Side-chain swaps in an antibody against a bacterial SCP domain protein

The target is a bacterial SCP orthologue domain-containing protein from Bifidobacteriaceae.

Target sequence, possibly a single domain of the protein: MVVILERDIKRGQCAWKAWCESANKAFNNGEEAIQITSDILNISPIDEALAVRYSLYLLENKVPGCAVEVRVAPFGAVKILEGPASDPHNLTPPDVIELDPQVWLRISCGITSWQQEKQCGHISAIGERDDLSDILPLDINL

Starting antibody Fv, with heavy chain (HC) and light chain (LC) each numbered sequentially: VH: QVQLQESGPGLVKPSQTLSLTCSFSGFSLSTGAVGVGWIRQPSGKGLEWLAHILYDDRKSYNPSLKSRLTISKDTSKNQVSLKITSVTAADTAVYFCAHEDFDDDGDDYWGQGTLVTVSS VL: DIQMTQSTSSLSASVGDRVTITCRASQSVKDILNWYQQKPGKAVKLLIYYADELASGVPSRFSGSGSGTDYTLTISSLQQEDFATYFCQQFVKLPYTFGQGTKLEIK

Modelled complex:
């Protein structure tokens, strides 16, 4: 199952960029970064869903693979990163990272860091590949 | 199959509180990317969105009525409730509840509506 | 609030006619727009979502088009059961708002 339909990619890009711009504006106006949500930004659930799905699509394209599953329920999940050479048949289940949509959106656009959200207990990660800080935030101009 | 059914008092006197219940089946308001919204239609007039409550308990209200509206859910009973305080004749309308789906391929479904008349 | 305008409140047409109903938004709704069909005593039925996607179980004679602020519902060959009131709705920004409706009547 694909994380975003081809017909929605342009809509998703616009929604994610708008979410990121609104979040940065709210942060620069004094909102505490960890508290920024779609509700505070007055962003509809439709745009939130598109923003999550598009940003997961960007992540999947940036670091393709099947070693780690990143789940942002209820909107989507992607598998990323190459598995070890010692498992050439992908017999090992993927490591799992799970986080809420607002947590993912904040990290994806860089208003919070992976470490900040993890220290707050907002990231559930099982396995060795439990830190995506080297590949985040995503490029807002993509 | 998604189904929604409204229930309400039929007749309410001015200044009283109007209480409405939406009973639904075919989806869960605790696990999916969904919500339940309330819409009303005065006789011969257009549709007015009133409020919604989402799967994660986020609530939003139409600003024109916000001070009079309260929405809540009981996920164990698959019910959503709306209260409108201090009603007037302008609140006479057919009231609908509707499933809101926020996924890429979701459909929205509405109940058949329930008429509420505000009259002395 | 985003105002949705359906400039035509009623249309008269015959079975077999091609019918076009328009909806205009006061600002861009980014194709996040639905079309609904309403008949008295019946649940409101979704016809089109995302401006041009056909809802489940809706006949292919219905289609949606448009972008930005201007949107159109088309019925390519009107059937007896299509006589109803049609509404557009935006849900890009709260409060979600509707057009006033276009009543399609038999000629």
């Amino acid at each position: 199952m694909v994380v975003i339909l081809e017909r929605d990619i342009k809509r998703g890009q616009c929604a994610w960029k708008a979410w990121c711009e609104s979040a940065n504006k709210a942060f620069n106006n004094g909102e505490e970064a960890i508290q920024i949500t779609s509700d505070i930004l007055n962003i509809s659930p439709i745009d939130e869903a598109l923003a999550v799905r598009y940003s997961l699509y960007l992540l999947e394209n940036k670091v393709p693979g099947c070693a780690v599953e990143v789940r942002v329920a209820p909107f989507g999940a992607v598998k990323i990163l190459e598995g070890p050479a010692s498992d050439p048949h992908n017999l090992t289940p993927p490591d799992v990272i799970e986080l809420d949509p607002q947590v993912w959106l904040r990290i994806s656009c860089g208003i919070t860091s992976w470490q900040q959200e993890k220290q707050c207990g907002h990231i559930s990660a099982i396995g060795e590949r439990d830190d995506l800080s080297d590949i985040l935030p995503l490029d807002i101009n993509l | 199959q998604v189904q929604l059914q409204e229930s309400g008092p039929g007749l309410v006197k001015p200044s009283q509180t109007l209480s409405l219940t939406c009973s639904f089946s075919g989806f869960s308001l605790s696990t999916g990317a969904v919500g339940v919204g309330w819409i009303r239609q005065p006789s011969g007039k257009g549709l007015e969105w009133l409020a919604h409550i989402l799967y994660d308990d986020r609530k939003s209200y139409n600003p024109s009525l916000k001070s009079r509206l309260t929405i809540s859910k009981d996920t164990s009973k698959n019910q959503v409730s709306l209260k409108i305080t201090s009603v007037t004749a302008a609140d006479t309308a057919v009231y609908f509840c509707a499933h809101e789906d926020f996924d890429d391929d979701g459909d929205d479904y509405w109940g058949q509506g329930t008429l509420v008349t505000v009259s002395s | 609030d985003i105002q949705m305008t359906q400039s035509t409140s009623s249309l008269s047409a015959s079975v077999g006619d091609r019918v076009t109903i328009t909806c205009r938004a006061s600002q861009s709704v980014k194709d996040i727009l639905n079309w609904y069909q309403q008949k008295p005593g019946k649940a409101v039925k979704l016809l089109i979502y995302y401006a041009d996607e056909l809802a489940s179980g809706v006949p292919s004679r219905f289609s949606g088009s448009g972008s930005g602020t201007d949107y159109t519902l088309t019925i390519s060959s009107l059937q007896q059961e299509d006589f109803a009131t049609y509404f557009c709705q935006q849900f890009v920004k709260l409060p979600y708002t509707f057009g006033q409706g276009t009543k399609l009547e038999i000629k």

The structures and binding effects described here, however plausible, are computed and not measured.

Does HC Gly32Lys together with HC Ala33Ile strengthen binding? In the first heavy-chain loop, Gly32 grazes target Pro74, while Ala33 rests against target Pro74 and Phe75. No, predicted binding gets weaker, so the starting design remains the reference, the best design so far. The mutant has no reliable modelled pose. Crowding is a possible cause, though either swap could be responsible.

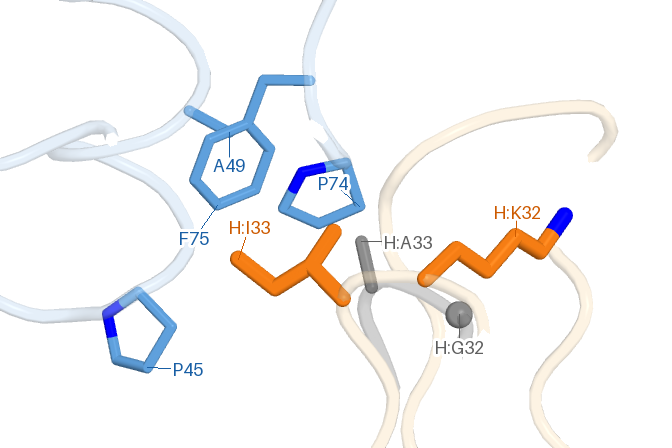
HC Gly32Lys and Ala33Ile are overlaid on the earlier pose, with old side chains in gray, new ones in orange, and target Pro45, Ala49, Pro74 and Phe75 in blue. In every panel, a dashed line is a polar contact in that particular model; the text follows the consensus of the predictions, so the two can differ.

Does HC Ala33Phe alone make a better, worse or equivalent binder? It replaces the same methyl group beside target Pro74 and Phe75. The prediction is a worse binder, again without a dependable pose. A phenyl ring could in principle pair well with these neighbors, but there may be room only for something small.

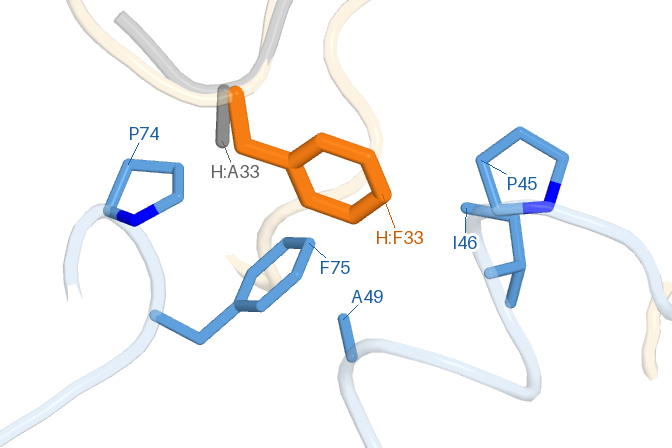
HC Ala33Phe is overlaid on the earlier pose near target Pro45, Ile46, Pro74 and Phe75.

What is the call on HC Asp103Phe: keep, cut or indifferent? This aspartate in the third heavy-chain loop forms a salt bridge with target Arg53. Cut; predicted binding worsens. The mutant cannot be placed with confidence, leaving open whether the lost charge or the added bulk matters more.

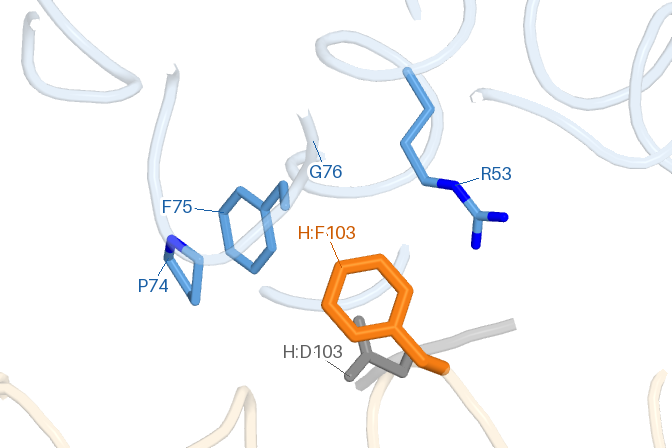
HC Asp103Phe is shown with target Arg53, Pro74 and Phe75.

Where does HC Asp104Pro land relative to the reference? The aspartate lies against target Arg53, forms a salt bridge with it and makes a backbone hydrogen bond to target Arg7, but also sits near the negative target Asp8. The mutant lands above the reference in predicted binding and replaces it.

The proline leans on target Leu50, while HC Asp105 picks up a salt bridge to target Arg7 and now comes close to Asp8 itself. Removing one charge from this very acidic loop may let it settle more favorably.

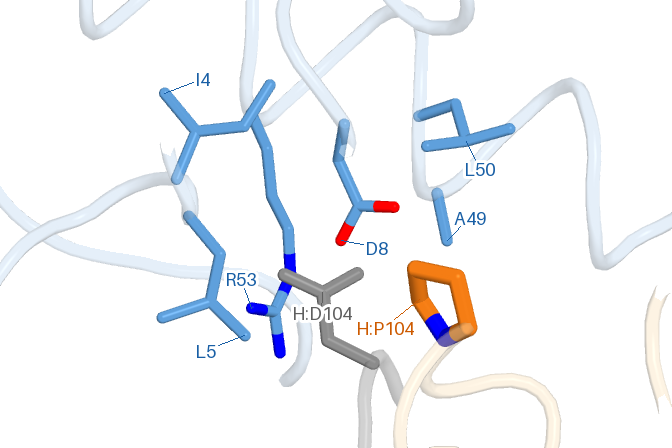
HC Asp104Pro is shown with target Leu5, Asp8, Leu50 and Arg53.

Are LC Phe91Leu and LC Val92His together predicted to strengthen or weaken binding? Both old residues, in the third light-chain loop, only brush target Ser44, and the phenylalanine also skims target Ile46. The pair is predicted to strengthen it, and both swaps carry forward.

Each new residue makes a backbone hydrogen bond to target Ser44. The leucine also nestles against target Ile46, and the histidine hydrogen-bonds to target Asp47. Elsewhere, HC His52 and Leu54 meet target Pro45, HC Pro104 shifts from target Leu50 to Arg53, and HC Asp105 is no longer near target Asp8. A closer fit seems likely, though the credit cannot be divided between the swaps.

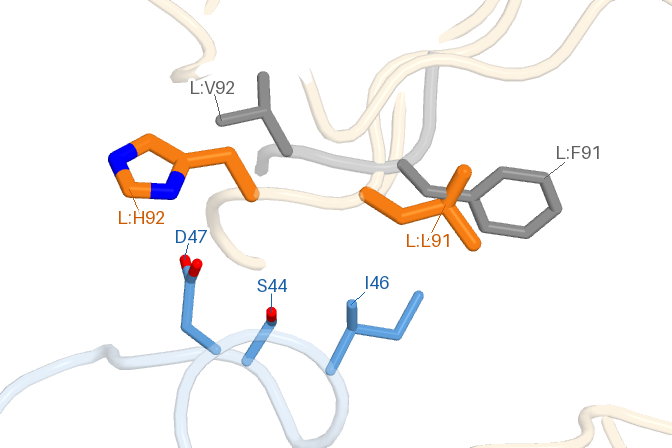
LC Phe91Leu and Val92His are shown with target Ser44, Ile46 and Asp47.

Does HC Arg58Gln strengthen binding? The arginine, in the second heavy-chain loop, lies against target Asp39 and forms a salt bridge with target Glu48. No, predicted binding gets much weaker, and no trustworthy pose emerges. Glutamine can form hydrogen bonds, but this acidic patch probably calls for a positive charge.

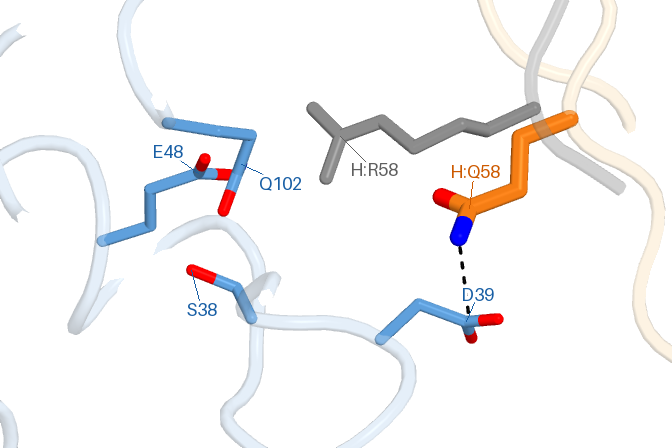
HC Arg58Gln is shown with target Ser38, Asp39, Glu48 and Gln102.

Is a mutant with LC Ile32Leu and LC Leu94Ile better, worse or equivalent? Ile32, in the first light-chain loop, touches target Ile46, while Leu94, in the third, hardly reaches target Asn42. It is predicted to be about equivalent, and the reference stays.

LC Leu32 contacts target Ile46 and Asp47. Target Asn42 gains a backbone hydrogen bond with LC Ile94 and a contact with LC Lys93. These gains may be offset by lost packing, including HC His52 against target Pro45 and HC Phe102 against target Ile46.

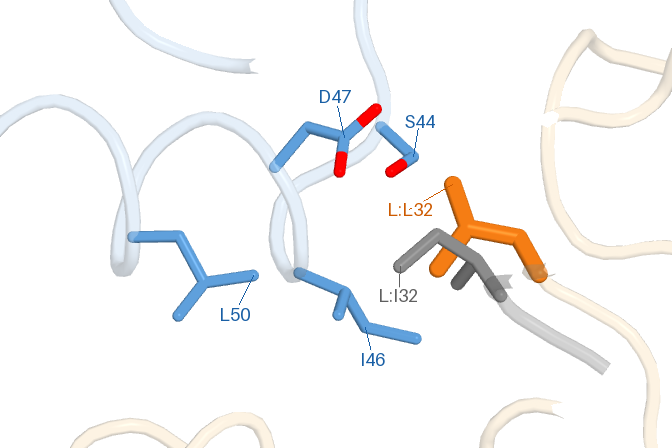
LC Ile32Leu is shown with target Ser44, Ile46, Asp47 and Leu50.

Should HC Arg58Tyr with LC His92Lys be kept or cut, or does it make no difference? The arginine engages target Asp39 and Glu48, and the histidine hydrogen-bonds with target Ser44 and Asp47. Cut; computed binding worsens sharply, with no reliable pose to inspect. Given the glutamine mutant, losing the arginine could be enough to explain this, so the lysine's effect is unknown.

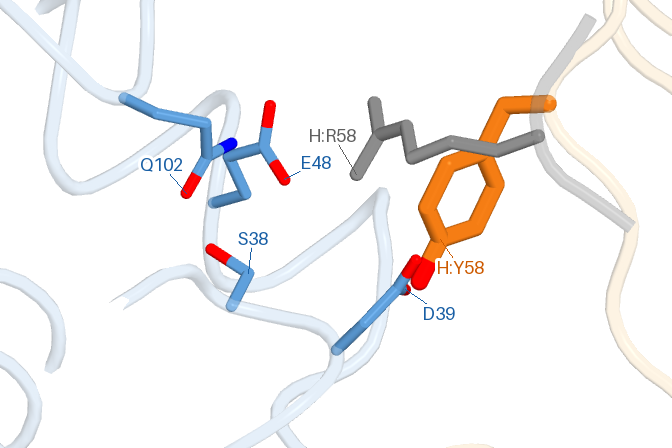
HC Arg58Tyr is overlaid on the earlier pose near target Asp39 and Glu48.

Where does LC Glu53Asp fall against the reference? This glutamate in the second light-chain loop rests against target Arg7 and forms salt bridges with it and target Arg11. Predicted binding is on par, so the glutamate stays. Aspartate keeps both bridges, and HC Pro104 adds a contact with target Leu5. Charge appears to matter more than length here.

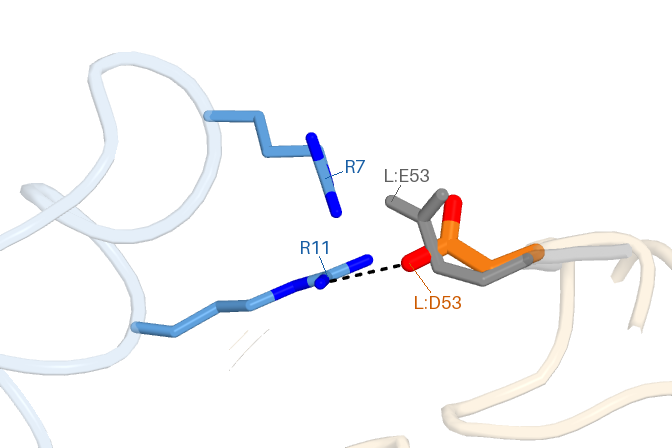
LC Glu53Asp is shown with target Arg7 and Arg11.

Is HC Arg58Phe expected to strengthen or weaken binding? The residue replaced is again the partner of target Asp39 and Glu48. The swap is expected to weaken binding greatly, and the pose is uncertain. All three neutral replacements, polar or aromatic, appear in much poorer mutants, which points to the value of the salt bridge.

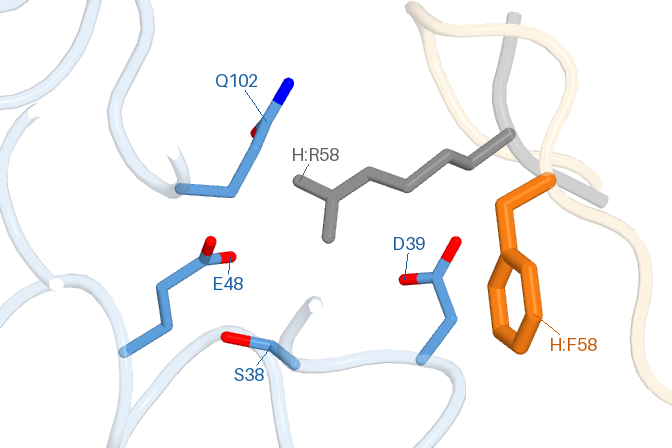
HC Arg58Phe is shown with target Ser38, Asp39, Glu48 and Gln102.

Does HC Gly106Gln tighten binding? This glycine in the third heavy-chain loop has no lasting contact with the target. Yes, modelled binding strengthens, and the mutant becomes the reference.

The glutamine only grazes target Ile46. Nearby, HC Phe102 gains a backbone hydrogen bond to target Arg53 and HC Pro104 reaches target Leu5, while HC Asp103 gives up its salt bridge to Arg53, which is evidently dispensable here. The glutamine's own contact does not explain the gain; replacing a flexible glycine may reshape the loop.

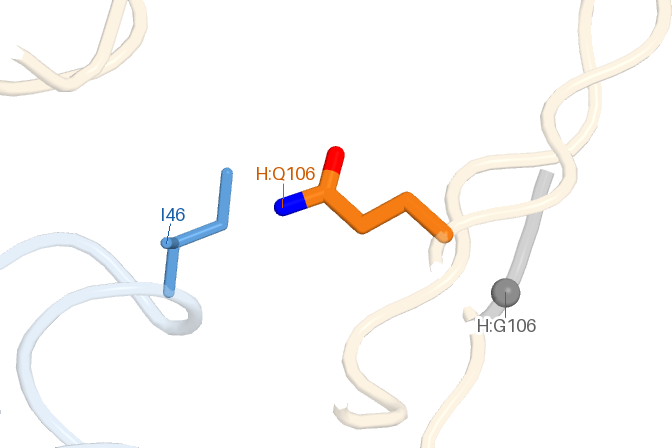
HC Gly106Gln is shown with target Ile46.

Does HC Pro104Gly give a better, worse or equivalent binder? The proline now sits against target Leu5 and Arg53. The prediction is roughly equivalent, and proline is retained.

Glycine makes no persistent contact. HC Asp103 regains its bridge to target Arg53 and touches target Ala49, while HC Phe102 loses its backbone hydrogen bond and takes over from HC Tyr55 at target Phe75. Since glycine does about as well, the earlier gain at this position probably owes more to removing aspartate than to proline's ring.

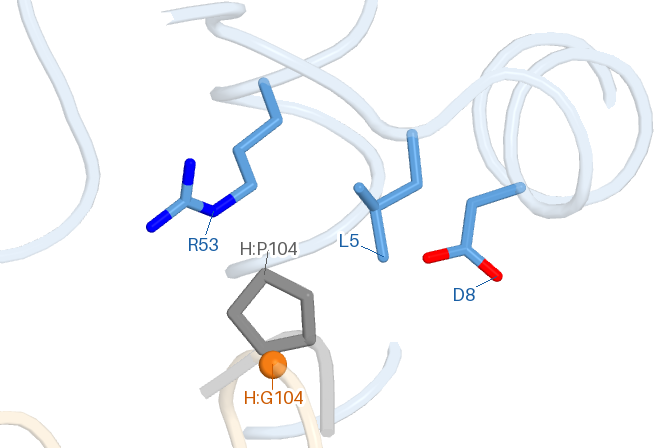
HC Pro104Gly is shown with target Leu5, Asp8 and Arg53.

Keep, cut or indifferent for HC Phe102Tyr with LC Tyr49Asn? The phenylalanine covers target Pro45 and Ile46 alongside its backbone bond to target Arg53, and LC Tyr49, a framework residue, hydrogen-bonds to target Arg7. Cut; predicted binding worsens.

HC Tyr102 keeps the packing but not the backbone bond, and LC Asn49, perhaps too short, makes no stable contact. LC Glu53 also stops lying against target Arg7 and approaches the like-charged target Asp8. The lost hydrogen bonds may outweigh the returning HC Asp103 salt bridge, but neither swap can be singled out.

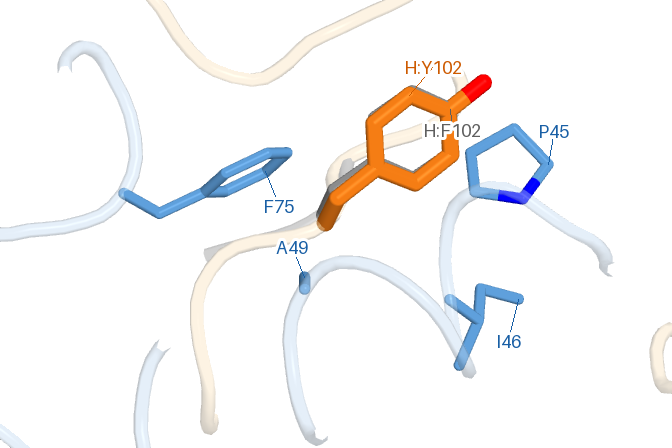
HC Phe102Tyr is shown with target Pro45, Ile46, Ala49 and Phe75.

Where does LC His92Phe stand relative to the reference, in which the histidine hydrogen-bonds to target Asp47? Its predicted binding falls below. Phenylalanine only skims target Asn42, Ser44 and Asp47. Among other shifts, HC His52 leaves target Pro45 and HC Phe102 loses its backbone bond, though HC Arg58 and Asp103 gain salt bridges. The likely problem is that a phenyl ring has no hydrogen bond donor to offer the carboxylate.

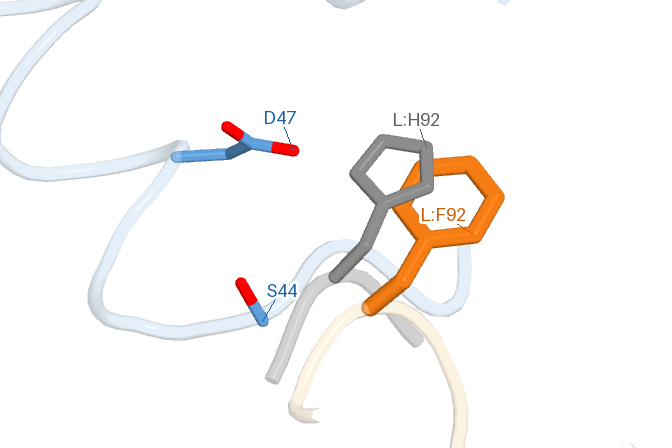
LC His92Phe is shown with target Ser44 and Asp47.

Is HC Ala33Phe combined with LC Tyr50Glu predicted to strengthen or weaken binding? The alanine touches target Pro74 and Phe75, and the tyrosine, in the second light-chain loop, lies across target Arg11, Ile46 and Leu50. The pair is predicted to weaken it severely, leaving no credible pose. HC Ala33Phe alone costs less, which hints that trading the tyrosine's broad ring for a charge adds harm, although that comparison involves an earlier reference.

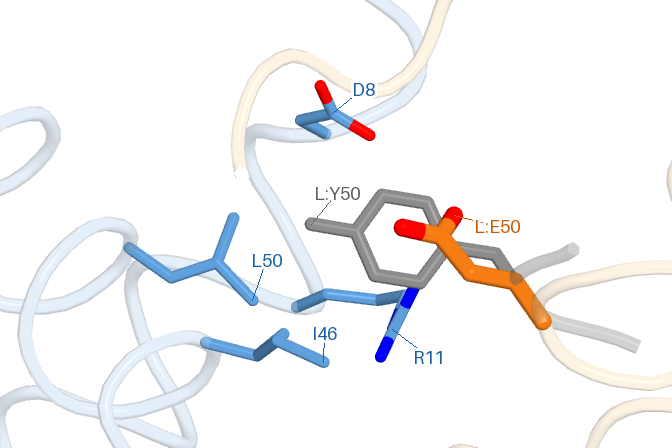
LC Tyr50Glu is shown with target Asp8, Arg11, Ile46 and Leu50.

The best design overall carries HC Asp104Pro, HC Gly106Gln, LC Phe91Leu and LC Val92His. It is predicted to bind far better than the start, with a confidently modelled interface.

Its sequence: VH: QVQLQESGPGLVKPSQTLSLTCSFSGFSLSTGAVGVGWIRQPSGKGLEWLAHILYDDRKSYNPSLKSRLTISKDTSKNQVSLKITSVTAADTAVYFCAHEDFDPDQDDYWGQGTLVTVSS VL: DIQMTQSTSSLSASVGDRVTITCRASQSVKDILNWYQQKPGKAVKLLIYYADELASGVPSRFSGSGSGTDYTLTISSLQQEDFATYFCQQLHKLPYTFGQGTKLEIK

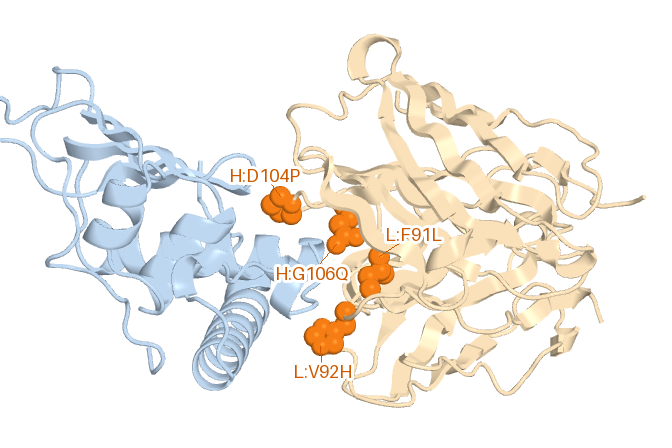
The final complex is shown with the target in pale blue, the binder in pale orange and the side chains that differ from the start as orange spheres.

The predictions favor a binder that surrounds target Pro45 and Ile46 with nonpolar or aromatic side chains, here HC His52, Leu54 and Phe102 and LC Ile32, Tyr50 and Leu91. At target Pro74 and Phe75, they favor the small HC Ala33 alongside HC Tyr55.

Around that core, they favor matched charges and hydrogen bonds. The clearest case is HC Arg58 opposite target Glu48, followed by a donor such as LC His92 for target Asp47. Target Arg7 and Arg11 are met by LC Tyr49 and by acids at HC 105, LC 52 and LC 53, where either glutamate or aspartate serves at the last. In the third heavy-chain loop, proline or glycine suits position 104, and glutamine is preferred to glycine at 106.

The swaps to avoid, on these predictions, are a neutral residue at HC 58, bulk at HC 33, and phenylalanine at HC 103 or LC 92. Replacing LC Tyr49, LC Tyr50 or HC Phe102 also looks risky, though that evidence comes only from paired swaps.